# Mutating a nanobody against a Rhizoctonia solani DRBM protein

Our target is a DRBM domain-containing protein from Rhizoctonia solani.

Target sequence: MAGAYQFQSPTQYLTYHAQLQEWADRNHVLLEWQLLQTEYVNGVSVHSVCPSIAGNRVTWAVGRGRQMKHAKDASAEVLINTPGALSQALNGRG

Starting nanobody, numbered sequentially along the chain: QVQLQESGGGLVQAGGSLRLSCAASGSTSSIVLTGWYRQAPGKEREQVAGIARGDFTAYADSVKGRFTISRDNDTVYLQMNSLKPEDTAVYYCAARAFSPDYDTGLLKYWGQGTQVTVSS

Predicted complex (target, then binder):
């Protein structure tokens, strides 16, 4: 029961980031965001982030965006769409 | 801006092996995740394996220990060993990439698929 969350195609009200946060809440794990870099690309600032799950930085799940919300959302999309990654994160906590 | 071409499918006896390839071209430096999916007739498409930046790999439970995903430059491979009739499906490569304007979610690209048939 705990740990179950059914990820859905995102909508304007239910982004990948929001779904990942709900998954974290249901599994009683801390989800944090690490700013990796802010760079200037084609005249705009671009932020790169990755998540930390239960204190473990997930550096391969990088998201980039002009706003932090977009960067987090892209990162969550990578993590949610990597098969078995969230199960591994739960098993690796501790 | 990314094109994916699968190859390596075919007919094989149960217990046999196949190696699928997914060659990416175009704006490949923007790719953050490449995965293999499969769809059998009458079934929903399912993820079987993925490879992210830093060569982090992950697998569905149904293929762990039998399938291996790997990457060499812009080509991603799926080595399929100990094949079973239930592995019969069209296998699709998919890639997720950063959009050029960074104000939307990731762009998703699909190959056209390659048939794998495992006979008993």
């Amino acid at each position: 029961m705990a740990g179950a969350y059914q990820f859905q195609s995102p909508t304007q009200y239910l982004t990948y980031h929001a779904q990942l946060q709900e998954w974290a809440d249901r599994n009683h794990v801390l989800l944090e965001w690490q700013l990796l870099q802010t760079e200037y690309v084609n005249g705009v600032s671009v932020h790169s982030v990755c998540p930390s799950i239960a204190g473990n930085r997930v550096t391969w799940a990088v998201g980039r965006g002009r706003q932090m919300k977009h960067a987090k959302d892209a990162s969550a999309e990578v993590l949610i769409n990597t098969p078995g990654a969230l199960s591994q994160a739960l098993n690796g906590r501790g | 801006q990314v094109q994916l071409q699968e190859s390596g499918g075919g007919l094989v006896q149960a217990g046999g092996s196949l190696r699928l390839s997914c060659a990416a071209s175009g704006s490949t430096s923007s790719i953050v995740l490449t995965g293999w999916y499969r769809q059998a007739p009458g079934k929903e498409r399912e993820q079987v394996a993925g490879i992210a930046r830093g060569d982090f790999t992950a697998y569905a439970d149904s293929v762990k220990g039998r399938f291996t995903i790997s990457r060499d430059n812009d080509t991603v491979y799926l080595q399929m060993n100990s094949l079973k009739p239930e592995d019969t499906a069209v296998y699709y490569c998919a890639a997720r990439a950063f959009s050029p304007d960074y104000d939307t979610g990731l762009l998703k690209y699909w190959g056209q698929g390659t048939q794998v048939t495992v006979s008993s």

Every structure and outcome here is a computer prediction, and none has been measured.

## Step 1: G50L

Predicted affinity for the G50L variant goes down. Gly50, in the binder's CDR2, only grazes the target's Pro83, whereas leucine packs against Thr82 and Pro83. But the binder's Leu33 loses its packing on Asn81, and its Arg96 stops packing on Glu77. The extra bulk may push neighbours out of place, so we keep the starting design.

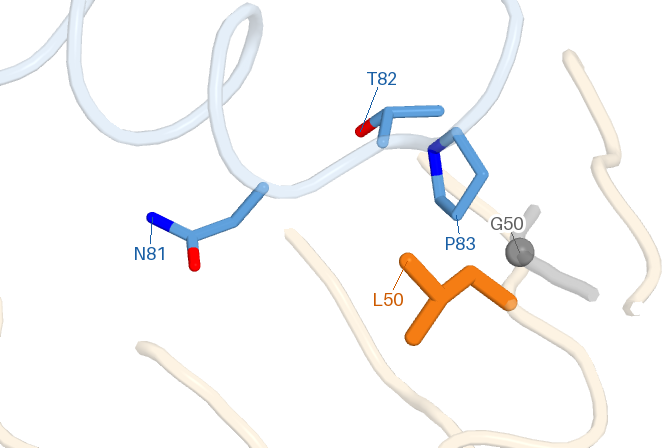
G50L near Asn81, Thr82 and Pro83, with the old side chain gray, the new one orange and target residues blue. Only one of the repeated predictions is pictured each time, with dashes for its possible hydrogen bonds; a bond that most other predictions lack is treated as absent in the text.

## Step 2: F56T

Under F56T, the binder's modelled affinity moves sharply downward. Phe56, also in CDR2, lies against the target's Trp60 and Thr82, and threonine keeps only Trp60. A small polar side chain probably cannot cover the surface that the ring does. Phenylalanine stays.

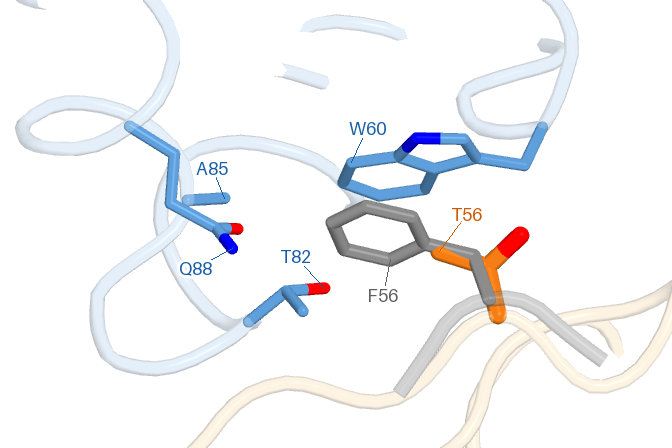
F56T beside the target's Trp60, Thr82, Ala85 and Gln88.

## Step 3: A58V and Y59L

With A58V and Y59L in CDR2, the binder is predicted to bind less tightly. Valine turns alanine's light touch on the target's Thr82 and Pro83 into packing, while leucine gives up tyrosine's glancing contact with Pro83 and Gly84. The binder's Leu33 also comes off the target's Val78. We cannot separate the two mutations, and we keep neither.

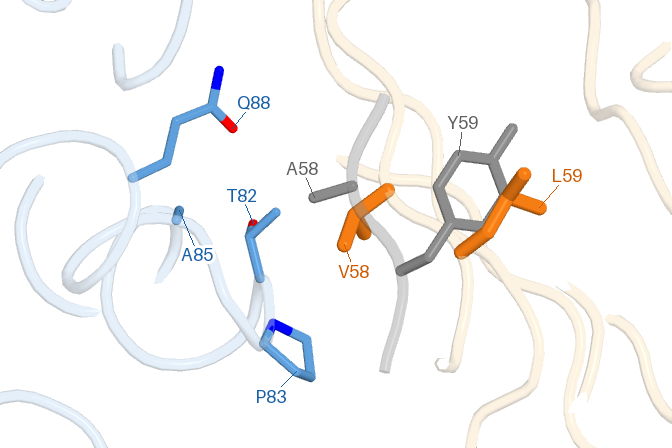
A58V and Y59L with the target's Thr82, Pro83, Ala85 and Gln88.

## Step 4: L106K

Where L106K is made, computed affinity falls steeply. Leu106, in CDR3, packs on Ala74 and Glu77 in a target helix, and its backbone hydrogen-bonds to Glu77. You might expect lysine to suit that glutamate, but the variant has no reliable modelled position on the target. We can only guess that the hydrophobic contact is missed, and leucine stays.

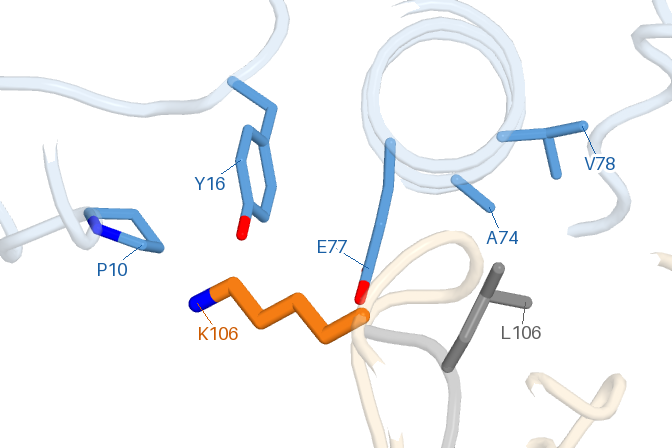
L106K laid onto the earlier design's pose, near the target's Tyr16, Ala74, Glu77 and Val78.

## Step 5: F98Y and D103S

Given F98Y and D103S in CDR3, predicted binding rises. Phe98 packs along the target's Val62, Gly63 and Arg64. Tyrosine, with its added hydroxyl, still packs on Arg64 and hydrogen-bonds to the backbone of Val62 and Arg64. Ser103 gives up aspartate's salt bridge to the target's Arg66, but the binder's Asp101 forms one instead. Either mutation could be responsible, and together they become the best design so far.

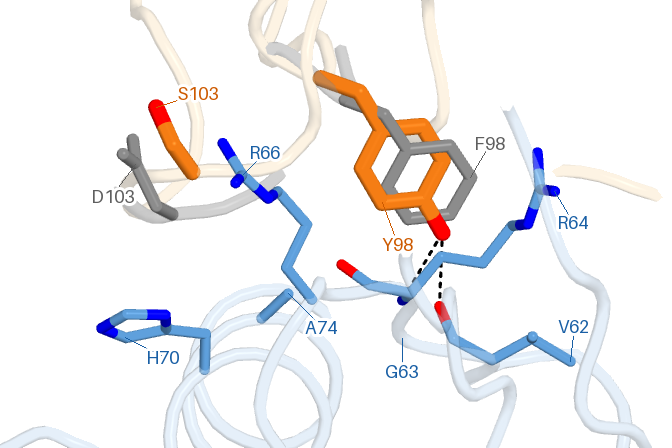
F98Y and D103S among the target's Val62, Gly63, Arg64, Arg66 and His70.

## Step 6: Y102K

Here's what Y102K does: it lowers predicted affinity. Tyr102, in CDR3, packs on the target's Val46, Arg64, Gly65 and Arg66, hydrogen-bonds to Arg64, and pairs backbone to backbone with Arg66. Lysine keeps that pairing but packs only on Val46 and Arg64, placing its positive charge near the arginine's. The binder's Tyr98 also loses its bond to Arg64, and Asp101 its salt bridge. We keep tyrosine.

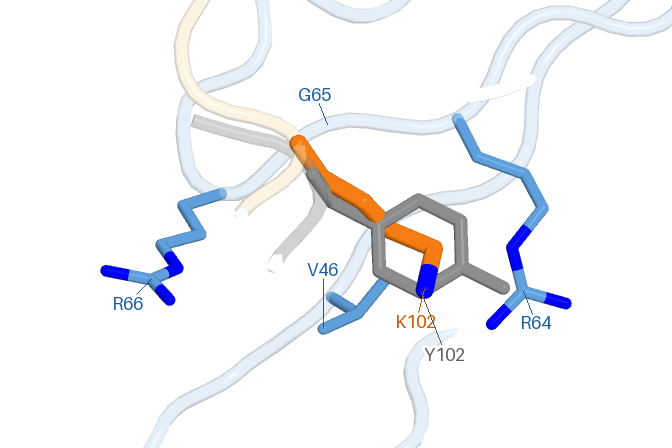
Y102K against the target's Val46, Arg64, Gly65 and Arg66.

## Step 7: Y59I

Expected affinity for the Y59I variant stays about the same. In the best design so far, the binder's Tyr59 shares a backbone hydrogen bond with the target's Pro83. Isoleucine makes no lasting contact, so that bond seems dispensable, though the binder's Phe56 picks up the target's Gln88 and may compensate. We leave Tyr59 in place.

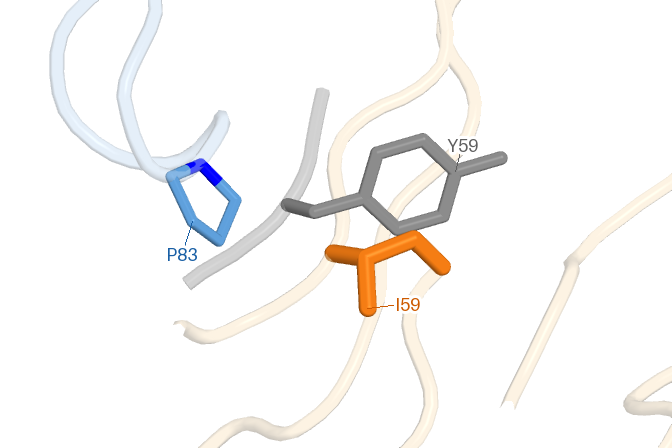
Y59I next to the target's Pro83.

## Step 8: Y102Q

Under Y102Q, computed affinity moves downward. Glutamine preserves tyrosine's hydrogen bonds to the target's Arg64 and Arg66, but packs only on Val46, and the binder's Tyr98 and Asp101 lose the same bonds as with lysine. Since glutamine is neutral, charge repulsion cannot be the whole story here. Tyrosine remains.

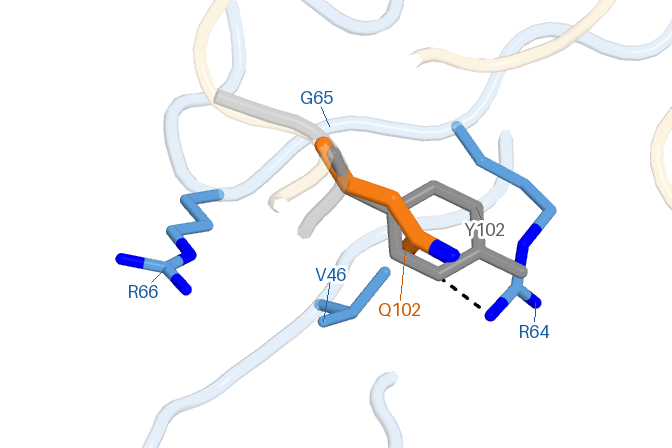
Y102Q with the target's Val46, Arg64, Gly65 and Arg66.

## Step 9: Y102D

With Y102D, the binder is predicted to bind far less tightly. Aspartate forms a salt bridge with the target's Arg64, yet loses tyrosine's packing on Gly65 and Arg66, and Tyr98 and Asp101 in the binder suffer as before. Positive, neutral and negative replacements all fall short, which suggests that the broad aromatic ring is what matters. We hold on to it.

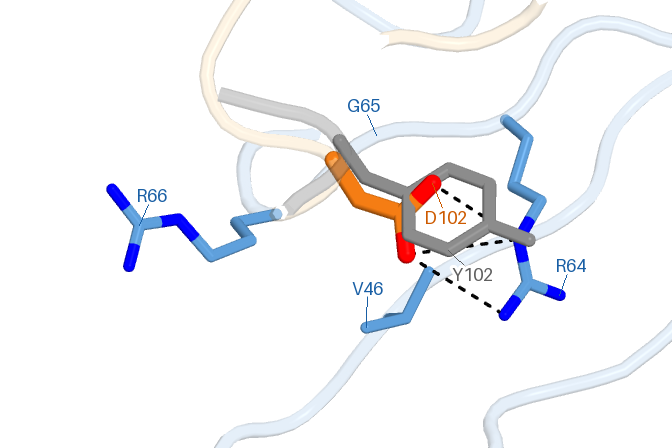
Y102D facing the target's Val46, Arg64, Gly65 and Arg66.

## Step 10: R53L

Where R53L is made, modelled affinity climbs. Arg53, in CDR2, only brushes the target's Trp60, while leucine packs on both Trp60 and Val62. Those are hydrophobic residues, so a nonpolar partner plausibly suits them better. The gain comes despite losses elsewhere, including the bond from the binder's Tyr59 to Pro83, and this is now the best design so far.

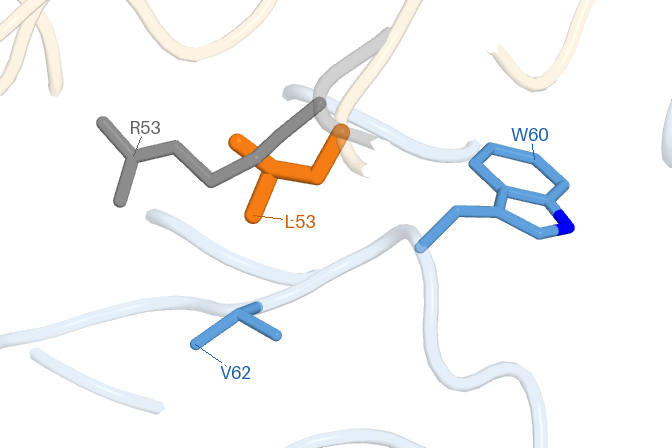
R53L beside the target's Trp60 and Val62.

## Step 11: L33M and G50L

Given L33M and G50L, predicted binding drops a long way. In CDR1, methionine packs on the target's Val78 and Asn81 just as leucine does, and Leu50 again presses on Thr82 and Pro83. Meanwhile the binder's Ala52 loses Trp60, and its Leu53 loses Val62. G50L was unfavorable alone, so it probably contributes, but methionine's share is unknown. Neither goes forward.

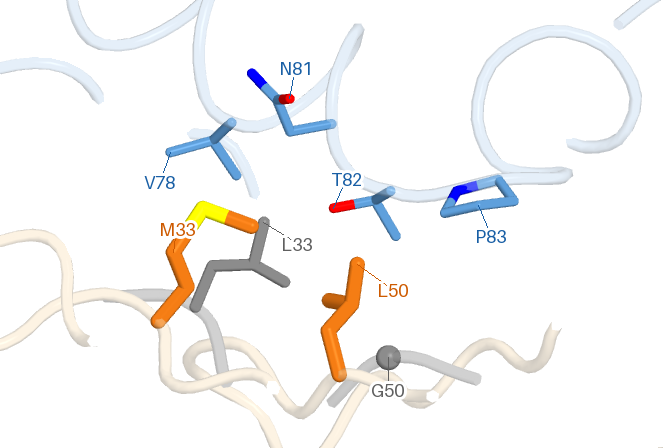
L33M and G50L with the target's Val78, Asn81, Thr82 and Pro83.

## Step 12: L53V

Here's what L53V does to the binder: it lowers computed affinity. Valine is hydrophobic too, but shorter, and it merely skims the target's Trp60 and misses Val62. This position seems to need reach as well as nonpolar character, so we keep leucine.

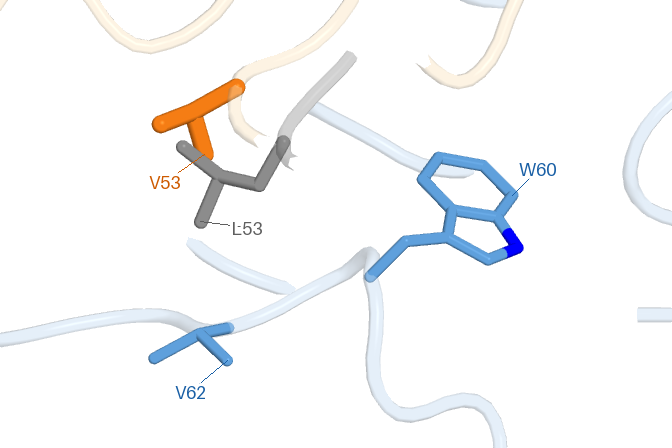
L53V near the target's Trp60 and Val62.

## Step 13: R96Y

Predicted affinity for the R96Y variant is essentially unchanged. Arg96, in CDR3, packs on the target's Glu77 and Asn81, with a salt bridge to the first and a hydrogen bond to the second. Tyrosine retains only the Asn81 contacts, hinting that the salt bridge adds little. Arginine stays.

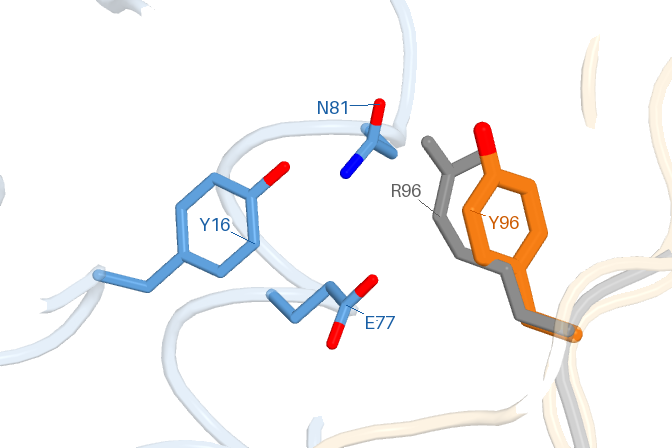
R96Y with the target's Tyr16, Glu77 and Asn81.

## Step 14: A52W and F56M

Under A52W and F56M, expected affinity moves far downward. Like alanine, Trp52 packs on the target's Trp60, and it also reaches Val78. Met56 holds Trp60 but loses phenylalanine's contact with Thr82. The binder's Val32 and Leu33 both leave Val78, and its Leu53 leaves Val62. Crowding by tryptophan, loss of the phenylalanine ring, or both could explain this, and we discard the pair.

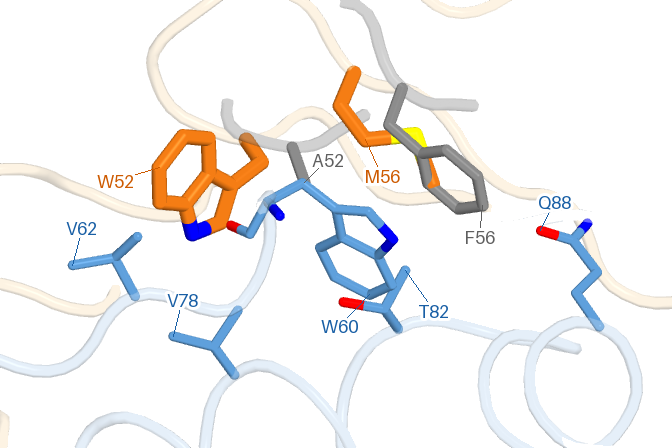
A52W and F56M among the target's Trp60, Val62, Val78 and Thr82.

## Step 15: V32M

With V32M, the binder is modelled as binding much less tightly. Val32, in CDR1, packs on the target's Val78, but the longer methionine only grazes Val78 and Val62. The binder's Leu33 loses Val78 too, and its Leu53 and Tyr98 lose contacts with Val62. This looks like a snug spot suited to the compact valine, which we retain.

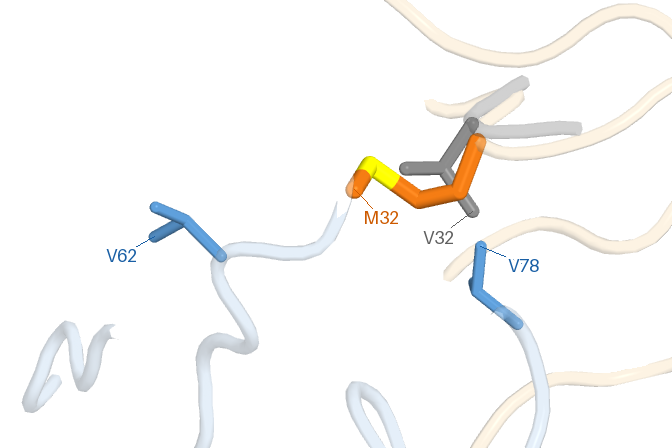
V32M near the target's Val62 and Val78.

## Step 16: L53R and S103L

Where L53R and S103L are made, predicted affinity slips a long way. Arginine gives up leucine's packing on the target's Trp60 and Val62. Leu103 keeps serine's backbone hydrogen bond to the target's His70 and adds packing on Arg66. Undoing step 10 probably costs something, but we cannot judge Leu103 on its own. Both are set aside.

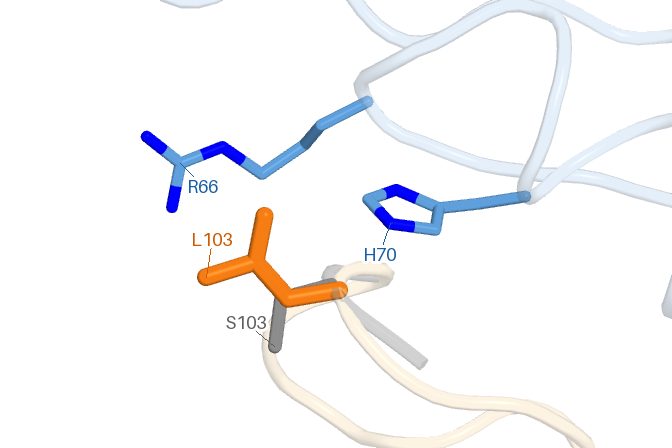
S103L beside the target's Arg66 and His70.

## Step 17: G50A

Given G50A, computed binding drops. Alanine adds just a methyl group, which lightly touches the target's Asn81, Thr82 and Pro83. Yet the binder's Val32 loses Val78, and its Leu53 loses Val62. Taken with the leucine result, this suggests that position 50 has no room for a side chain, so glycine stays.

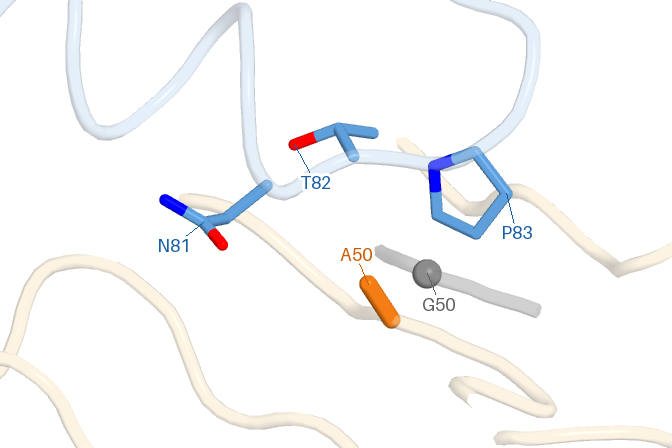
G50A with the target's Asn81, Thr82 and Pro83.

## Step 18: R96L

Here's what R96L does: it keeps predicted affinity about level. Leucine packs on the target's Asn81, without arginine's hydrogen bond to it or salt bridge to Glu77. All three residues tried here pack on Asn81, so that may be all this position needs. We carry on with arginine.

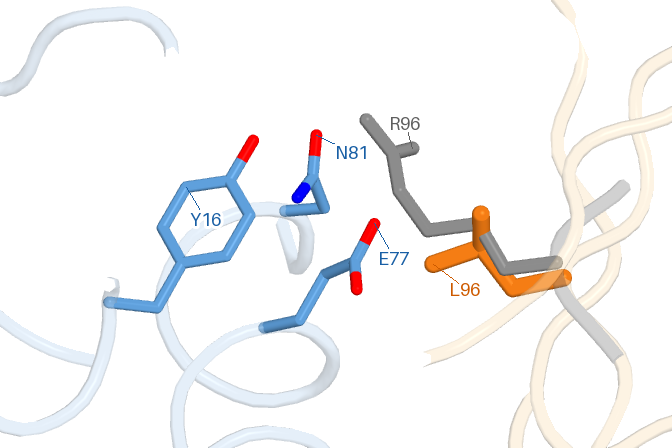
R96L near the target's Tyr16, Glu77 and Asn81.

## Step 19: A58G

Predicted affinity for the A58G variant goes up. Alanine and glycine both just skim the target's Thr82 and Pro83, but the binder's Tyr59 regains its backbone hydrogen bond to Pro83. Glycine may let the backbone settle more comfortably, although that bond seemed dispensable earlier and the contacts do not fully explain the gain. We keep this mutation.

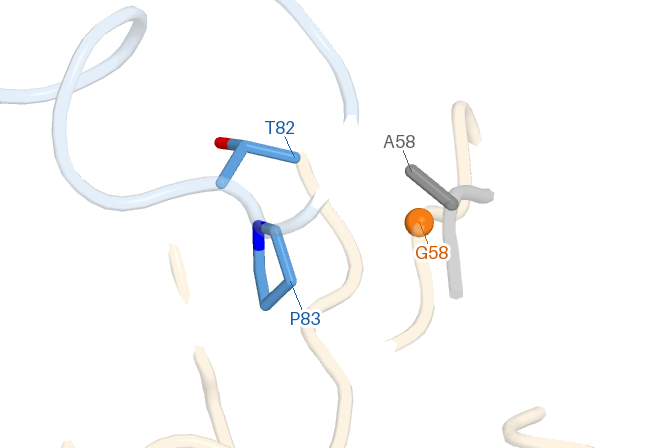
A58G beside the target's Thr82 and Pro83.

## What this target wants from a binder

The best design overall carries R53L, A58G, F98Y and D103S. It is predicted to bind far better than the starting nanobody, with a confidently modelled interface.

Final sequence: QVQLQESGGGLVQAGGSLRLSCAASGSTSSIVLTGWYRQAPGKEREQVAGIALGDFTGYADSVKGRFTISRDNDTVYLQMNSLKPEDTAVYYCAARAYSPDYSTGLLKYWGQGTQVTVSS

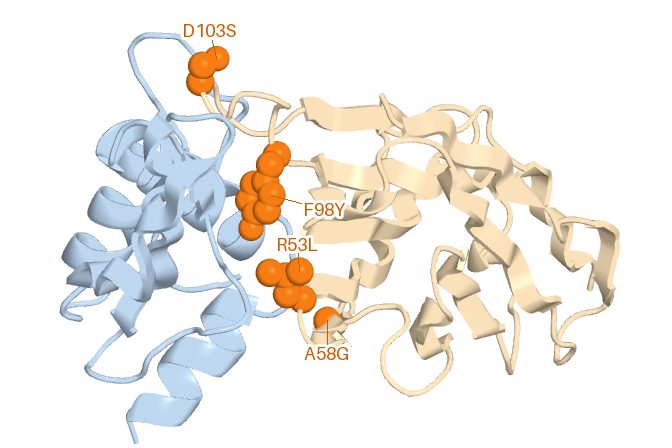
The whole final complex, with the target pale blue, the binder pale orange and side chains that differ from the start as orange spheres.

The predictions favor well-fitted hydrophobic contacts. Around the target's Trp60, Val62 and Val78, that means a compact valine at binder position 32, a leucine's reach at 53 and an aromatic ring at 56. The binder's Leu33 and Ala52 pack here too, though neither was changed alone. Near the target's Thr82 and Pro83, where framework Gln47 also makes contact, glycine is preferred at binder positions 50 and 58.

In CDR3, the predictions favor Tyr102 spread across the target's Val46 and Arg64 to Arg66, Leu106 on the target's Ala74 and Glu77, and Tyr98 and Ser103 as a pair. Binder position 96 accepts arginine, tyrosine or leucine against the target's Asn81, and position 59 tolerates isoleucine.

What they discourage is added bulk at binder positions 32 and 50, and trading the packing at 53, 56, 102 or 106 for a shorter or charged side chain, even when an opposite charge sits nearby on the target.